The target is a DUF2019 domain-containing protein from Butyricimonas virosa, or possibly one domain of it.

Target sequence: MRKIKNVEDALILFESNVDIIHECSKSGNYRKGNRAYDHVETIVKYLLENNAIESLKTFYESSDLYLRLSAAVYLAPLDSENCYKIIKEIMDADEGWASFDAKYTLKEWSKLSDPKVYDRILAK

Starting minibinder: MPYIAKILQRMYFILKLLGLSKEDIRERMIDLFEDASKDPMYQNNPDKRPKSREEFEKWLDKQ

Predicted starting complex, target first:
Amino acid sequence: MRKIKNVEDALILFESNVDIIHECSKSGNYRKGNRAYDHVETIVKYLLENNAIESLKTFYESSDLYLRLSAAVYLAPLDSENCYKIIKEIMDADEGWASFDAKYTLKEWSKLSDPKVYDRILAK
Amino acid sequence: MPYIAKILQRMYFILKLLGLSKEDIRERMIDLFEDASKDPMYQNNPDKRPKSREEFEKWLDKQ
Repeated sequence: MRKIKNVEDALILFESNVDIIHECSKSGNYRKGNRAYDHVETIVKYLLENNAIESLKTFYESSDLYLRLSAAVYLAPLDSENCYKIIKEIMDADEGWASFDAKYTLKEWSKLSDPKVYDRILAK
Repeated sequence: MPYIAKILQRMYFILKLLGLSKEDIRERMIDLFEDASKDPMYQNNPDKRPKSREEFEKWLDKQ
């Protein structure tokens, strides 16, 4: 992944890598998917380091359910009530991979919404 | 291609994000595999399922 230039660039890269994750979940190209997940963690670390994690809220209203899901996962430690509602809506829509992922994401909700998640991302 | 990478890949990265050891991730992923194998989304895609728990466990060991 190329060097992140600023917050706006980070958001473009976040969306691009989430699209890759989504396509890899459909095609089964898990190695490419793994790399995209690693890139997303790097992007989230950048946003945290620059006090800009809340910029991911721009994806809350995305028509792309997978992008909404991914943003809600990384905002969960900060905005737990809204993120829970978003992920539950995606699960209840019962539409493909995003709904399947949302269902299993909620199984770890108490841990995902823990502020310590950000400490782990930053320590990487 | 292992079907679990497709179906439970997010969960694998979530458990890594949560700081679990490799052994704890393995145990948790096996439990998730057993539950996910009953999900209609999984059942409706039979060509993409791991053939057995053993194949799934082998995939986990390579991660």

All structures and outcomes here come from computation rather than measurement, and real binding may differ.

## Mutant 1: Met41Glu

Problem: What does Met41Glu do in the binder's third helix?

Solution: The calculation finds little difference, so the starting sequence remains the working design. Methionine rests against target Gly96, Trp97 and Phe100. Glutamate gives up those contacts and lies near the like-charged target Asp94. That looks like poor chemistry, and the contacts do not explain why it is tolerated.

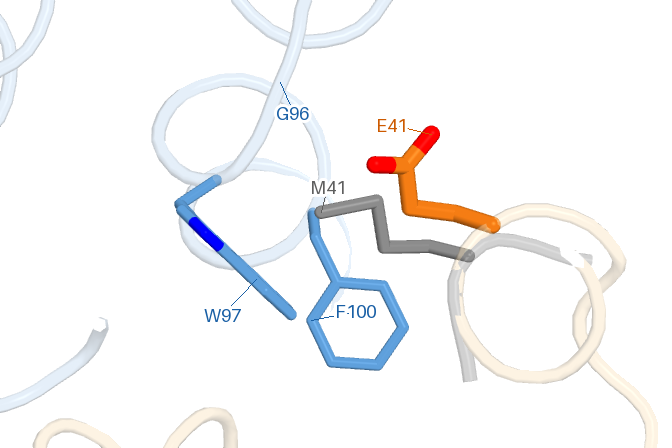
Met41Glu beside target Gly96, Trp97 and Phe100, with the old side chain gray, the new one orange and target residues blue. The close-ups each come from a single predicted structure, whose polar contacts are dashed; the text follows the consensus of the predictions, so the two can differ.

## Mutant 2: Ala5Lys

Problem: How does Ala5Lys fare, just ahead of the binder's first helix?

Solution: It is level by the score and is not kept. Alanine and lysine both lean on target Tyr30, and the added positive charge finds no partner on the target.

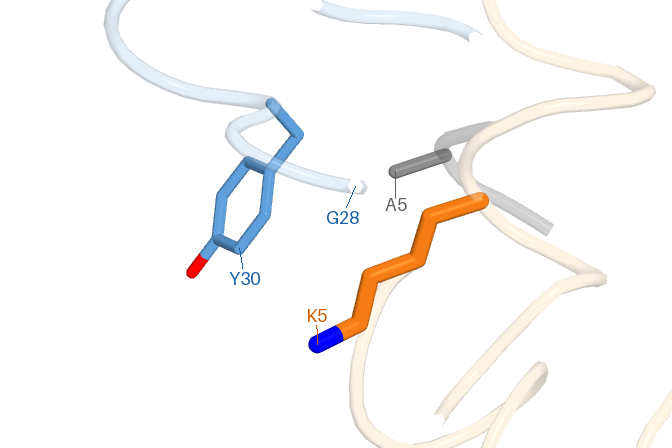
Ala5Lys with target Gly28 and Tyr30.

## Mutant 3: Leu15Pro

Problem: What follows from Leu15Pro, within the first helix?

Solution: There is no clear predicted change, and leucine stays. Its contact with target Glu108 disappears and the binder shifts. Binder Ile7 leaves target Trp97 and Phe100, while binder Tyr3 reaches that tryptophan. Proline usually strains a helix, but new contacts may offset the cost here.

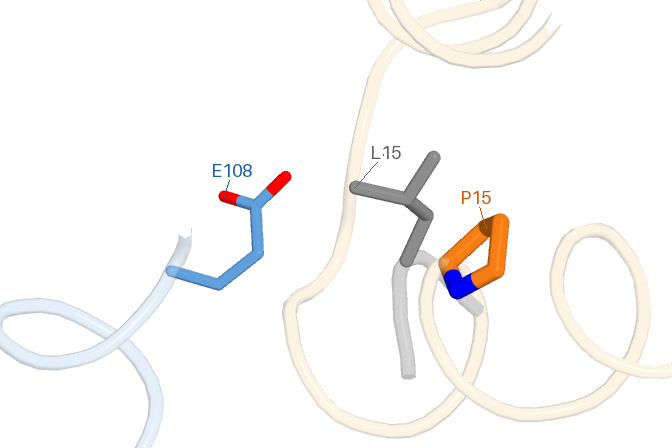
Leu15Pro with target Glu108.

## Mutant 4: Leu15Phe/Asp47Asn

Problem: What comes of Leu15Phe/Asp47Asn, one mutation in the first helix and one in a loop?

Solution: The pair is a predicted gain and becomes the working design. Phenylalanine meets target Glu108 as leucine did, with a broader surface, while neither residue at binder position 47 holds a lasting contact. Binder Tyr3 also picks up target Trp97, and binder Leu17 reaches target Tyr74. This mutant cannot tell us which mutation is responsible.

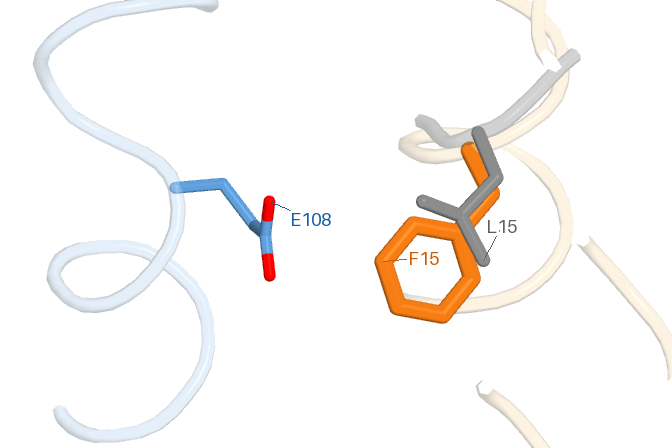
Leu15Phe with target Glu108.

## Mutant 5: Ala36Val

Problem: How does the second helix respond to Ala36Val?

Solution: Valine is favored by the calculation and is carried forward. Alanine touches target Phe100, whereas valine sits against target Tyr104, and the binder settles into a different pose. Binder Tyr3 moves from target Trp97 to Tyr30, and binder Lys6 gains contact with target Ile21 and a hydrogen bond to target Asn34. The benefit may come as much from this reseating as from the extra nonpolar surface against an aromatic ring.

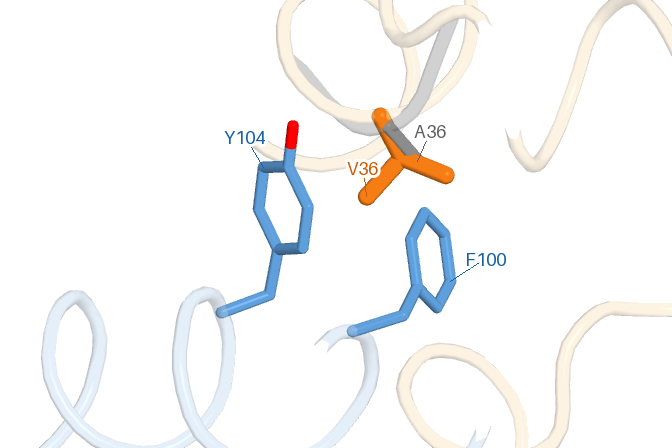
Ala36Val with target Phe100 and Tyr104, the old binder laid onto the new pose.

## Mutant 6: Lys51Arg

Problem: Does Lys51Arg, in a binder loop, make a difference?

Solution: The score hardly moves, and lysine is retained. Both side chains are positive, and neither holds on to the target. A few contacts lapse elsewhere, including the hydrogen bond from binder Lys6 to target Asn34, without evident cost.

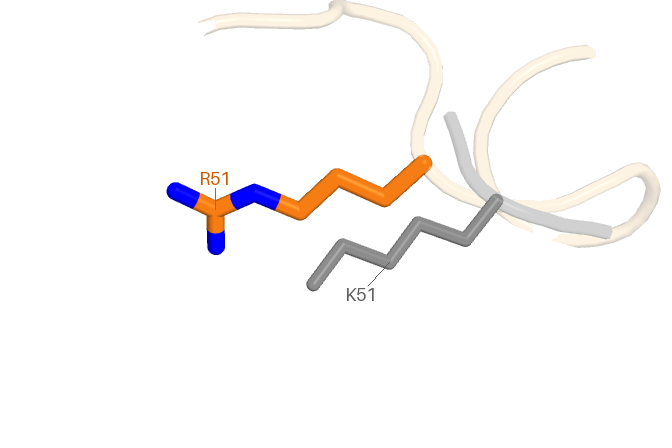
Lys51Arg, with no target residue near enough to draw.

## Mutant 7: Phe13Val/Lys48Phe

Problem: What happens with Phe13Val/Lys48Phe, which removes a ring from the first helix and adds one to a loop?

Solution: The result is a large predicted loss, and the pair is discarded. Binder Phe13 lies against target Glu41, Lys45 and Tyr74, and valine keeps none of these contacts. Binder Lys48 only grazes target Tyr30, while its replacement meets target Trp97 in a shifted pose. Losing the ring at position 13 is a plausible cause, though the two mutations are not separated here.

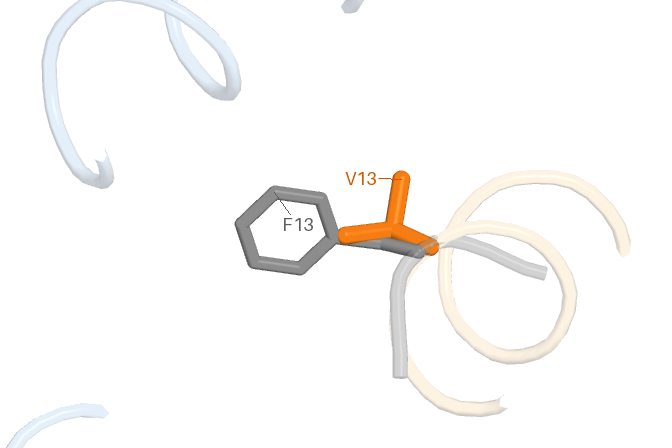
Phe13Val, the old binder laid onto the new pose, with no target residue near enough to draw.

## Mutant 8: Arg10Lys/Leu32His

Problem: What is the effect of Arg10Lys/Leu32His, in the first and second helices?

Solution: This mutant is inferior by the score and is dropped. Binder Arg10 lies along target Tyr37, hydrogen bonds to target Tyr66 and Ser70, and forms a salt bridge with target Asp101. Lysine keeps only a simple contact with the aspartate, perhaps because its single amino group cannot serve as many partners as arginine's branched tip.

At binder position 32, leucine touches target Tyr104 and Glu108, while histidine touches target Lys107 and hydrogen bonds to the glutamate. The pose moves too, and either mutation could contribute.

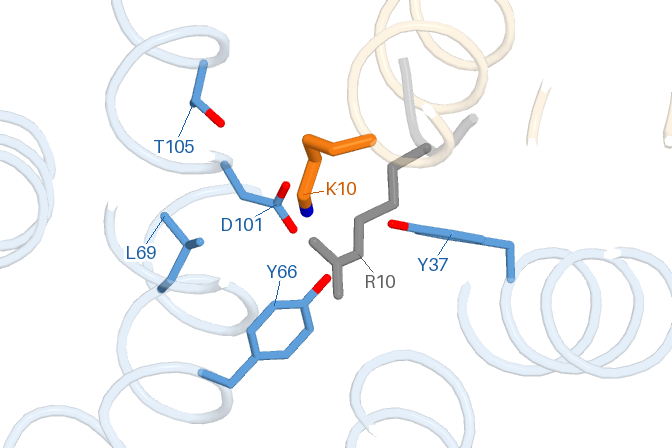
Arg10Lys with target Tyr37, Tyr66, Leu69, Asp101 and Thr105, the old binder laid onto the new pose.

## Mutant 9: Gln9Val/Leu32Tyr

Problem: Where does Gln9Val/Leu32Tyr, in the same two helices, leave the design?

Solution: The calculation disfavors it, so the working design stands. Valine still touches target Tyr37 but lacks the hydrogen bond that Gln9's backbone makes to it. Tyrosine at binder position 32 keeps target Tyr104 and loses Glu108. As the binder shifts, its Lys6 also leaves target Ile21 and Tyr37. Both mutants that replace Leu32 fall behind, but each carries a second mutation that could be to blame.

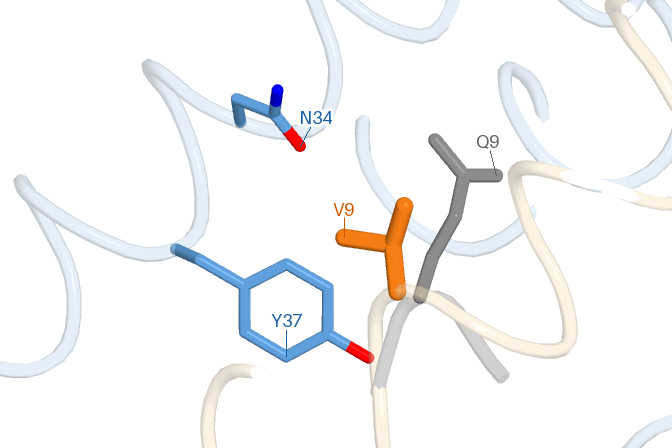
Gln9Val with target Asn34 and Tyr37, the old binder laid onto the new pose.

## Mutant 10: Asn47Asp

Problem: What if Asn47Asp restores the original loop residue?

Solution: The two designs tie by the score, and asparagine stays. In the current pose it touches target Gly28 and Tyr30 and hydrogen bonds to the tyrosine's backbone. Aspartate loses all of this, but the binder shifts and its Lys6 and Ile7 find other partners. This hints that Leu15Phe mattered more in mutant 4, although the design has since changed.

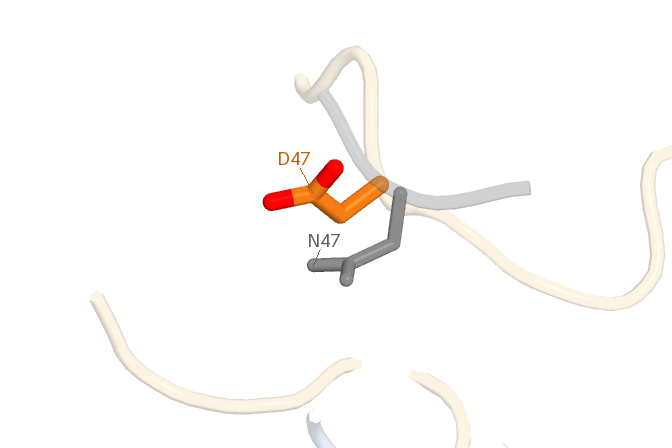
Asn47Asp, the old binder laid onto the new pose, with no target residue near enough to draw.

## Mutant 11: Pro2Tyr

Problem: What does Pro2Tyr do at the binder's N-terminus?

Solution: Tyrosine is superior by the score and joins the working design. Both residues hydrogen bond to target Asn34 through their backbone, and no new contact appears to account for the improvement.

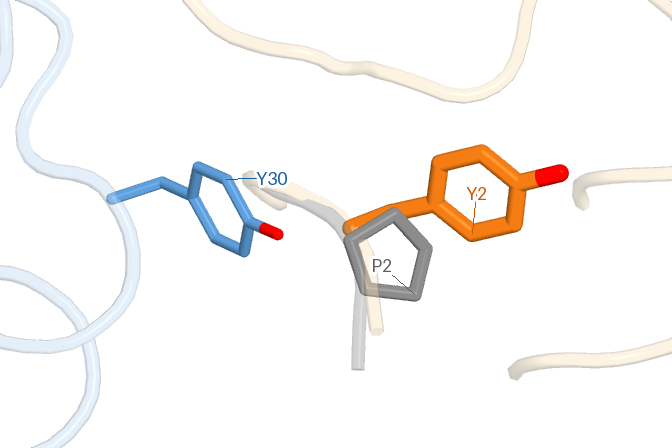
Pro2Tyr with target Tyr30.

## Mutant 12: Ile7Val

Problem: How does Ile7Val, one carbon shorter, fare in the first helix?

Solution: It brings a predicted loss and is set aside. Isoleucine fits against target Tyr104 and Thr105, whereas valine meets target Phe100, Asp101 and Tyr104 in an altered pose. Binder Tyr2, Tyr3 and Lys6 lose their respective contacts with target Asn34, Tyr30 and Ile21. The longer side chain may help hold the helix in register.

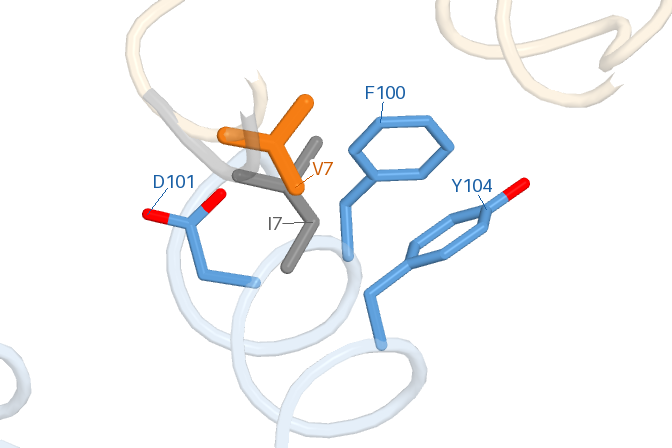
Ile7Val with target Phe100, Asp101 and Tyr104, the old binder laid onto the new pose.

## Mutant 13: Gly19Gln

Problem: What is the outcome of Gly19Gln, in the loop after the first helix?

Solution: Glutamine is disfavored by the calculation, so glycine remains. Glutamine makes fuller contact with target Arg120, which glycine only brushes, but binder Gln9 loses its hydrogen bond to target Tyr37 and binder Leu32 leaves target Glu108. Glycine often ends a helix with backbone angles that other residues find awkward, which may matter more here than the added contact.

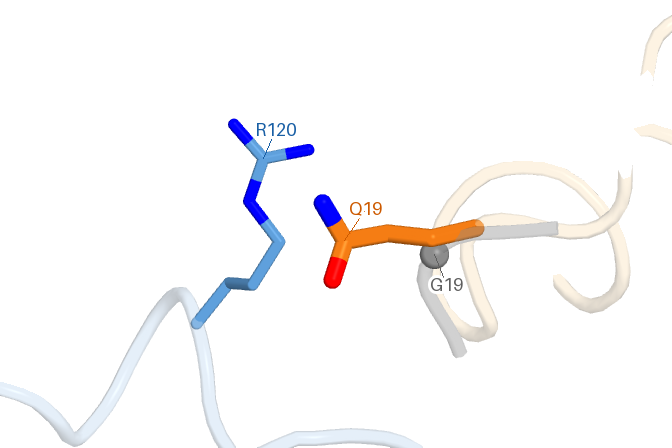
Gly19Gln with target Arg120.

## Mutant 14: Lys6Ala

Problem: What does Lys6Ala change at the start of the first helix?

Solution: A predicted loss follows, and lysine is kept. Its long chain lies against target Ile21 and Tyr37, and it hydrogen bonds to target Asn34. Alanine merely skims target Ser25, and binder Asn47 also loses hold of target Tyr30. The site seems to suit a long side chain with a polar tip.

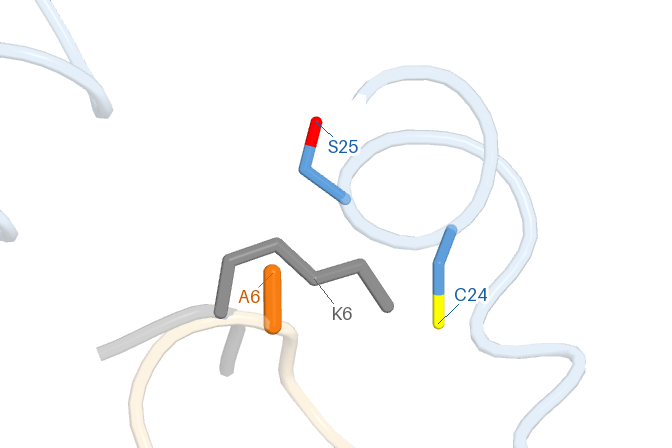
Lys6Ala with target Cys24 and Ser25, the old binder laid onto the new pose.

## Mutant 15: Arg28His

Problem: How does Arg28His play out in the second helix?

Solution: The calculation favors histidine, which enters the working design. Binder Arg28 forms a salt bridge with target Glu108 in the starting design, but by now it sits near the positive target Lys111. Histidine is shorter, mostly uncharged and makes no persistent target contact, so relief of repulsion is a likely explanation. Binder Asn47 also gains a hydrogen bond to the backbone of target Asn29.

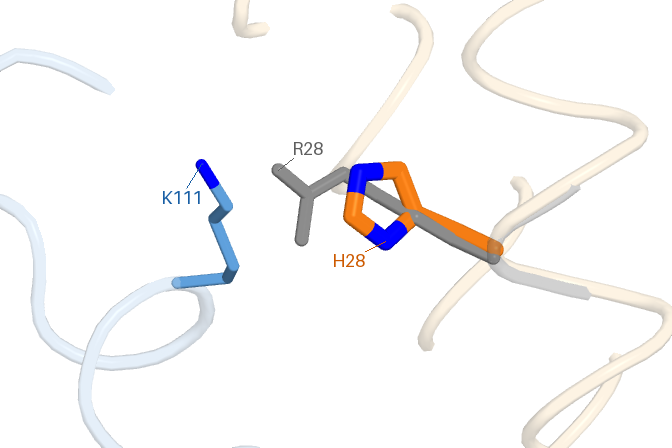
Arg28His with target Lys111.

## Mutant 16: Ile14Val

Problem: What results from Ile14Val, farther along the first helix?

Solution: Valine is inferior by the score and is not adopted. Isoleucine spans target Leu112 and Val117, while valine reaches only the leucine. A new salt bridge between binder Asp35 and target Lys107 apparently does not make up for the thinner hydrophobic packing.

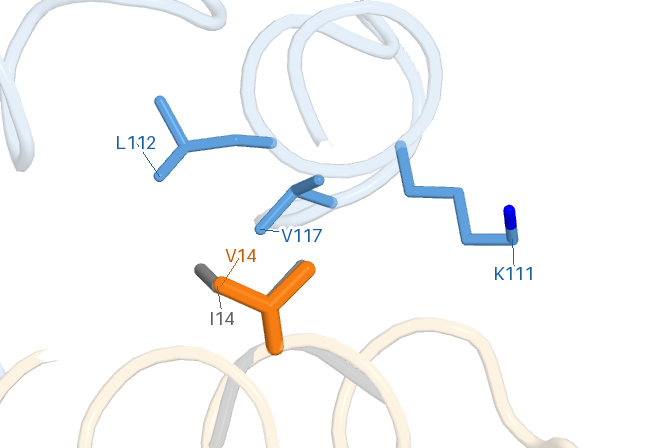
Ile14Val with target Lys111, Leu112 and Val117.

## Mutant 17: Phe13Leu

Problem: What does Phe13Leu do on its own in the first helix?

Solution: It is strongly disfavored by the calculation, and phenylalanine stays. Like valine before it, leucine fails to keep the contacts with target Glu41, Lys45 and Tyr74. Binder Tyr2, Tyr3 and Gln9 lose contacts as well. This single mutation suggests that the site needs the reach and flat face of a ring, and that Phe13Val could explain much of the loss in mutant 7.

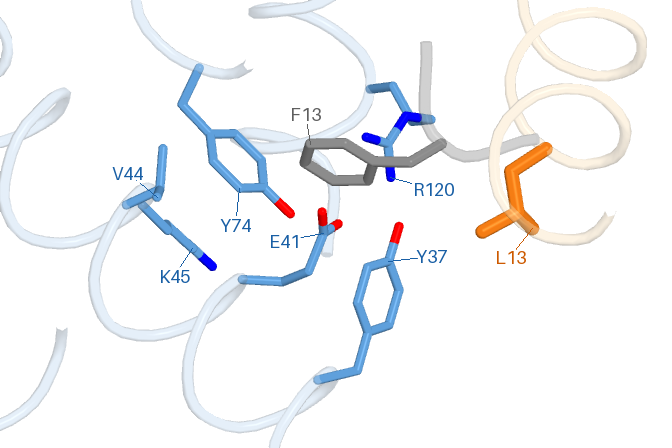
Phe13Leu with target Tyr37, Glu41, Val44, Lys45, Tyr74 and Arg120.

## Mutant 18: Lys48Pro

Problem: How does the binder's loop take Lys48Pro?

Solution: The calculation is indifferent, and the working design is unchanged. Proline touches target Tyr30, as lysine does. Neighboring binder Asn47 loses hydrogen bonds to the backbone of target Cys24 and Ser25, with little apparent cost.

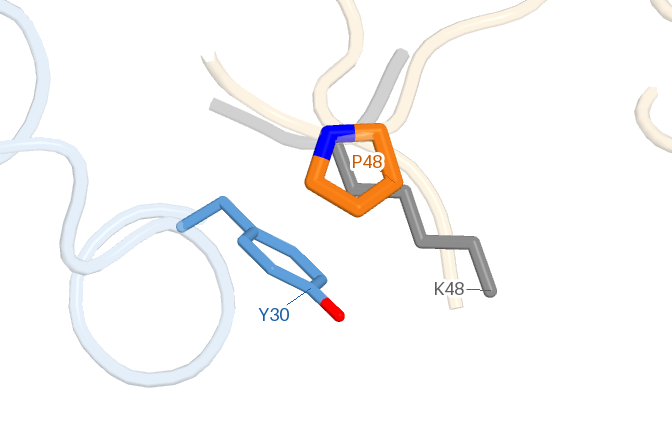
Lys48Pro with target Tyr30.

## What the target wants

The best design is mutant 15, which carries Pro2Tyr/Leu15Phe/Arg28His/Ala36Val/Asp47Asn. It shows a large predicted gain over the start, and its interface is modelled with confidence.

Final sequence: MYYIAKILQRMYFIFKLLGLSKEDIREHMIDLFEDVSKDPMYQNNPNKRPKSREEFEKWLDKQ

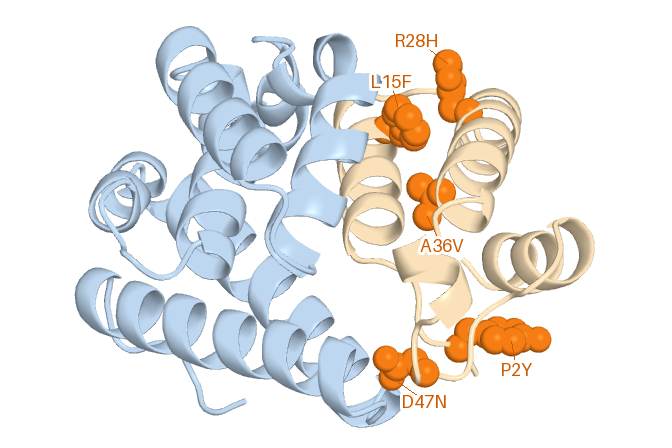
The final complex, with the target pale blue, the binder pale orange and side chains that differ from the start as orange spheres.

The predictions favor an interface carried by the binder's first helix. The clearest preference is for an aromatic ring at position 13, against target Glu41, Lys45 and Tyr74. Isoleucine is preferred at position 7, beside target Tyr104 and Thr105, and at position 14, across target Leu112 and Val117. Lysine at position 6 supplies both length and a hydrogen bond to target Asn34. Arginine at position 10 suits target Ser70 and Asp101, though it is only tested in a double mutant.

Around that helix, the calculation favors valine at binder position 36 against target Tyr104, glycine at 19 and, for unclear reasons, tyrosine at 2. Phe15 and Asn47 are supported as a pair. Binder positions 5, 41, 47, 48 and 51 tolerate the single mutations tried.

The predictions argue against shortening the side chains at binder positions 6, 7, 13 and 14, replacing the glycine after the first helix, or placing a positive charge at position 28, close to target Lys111.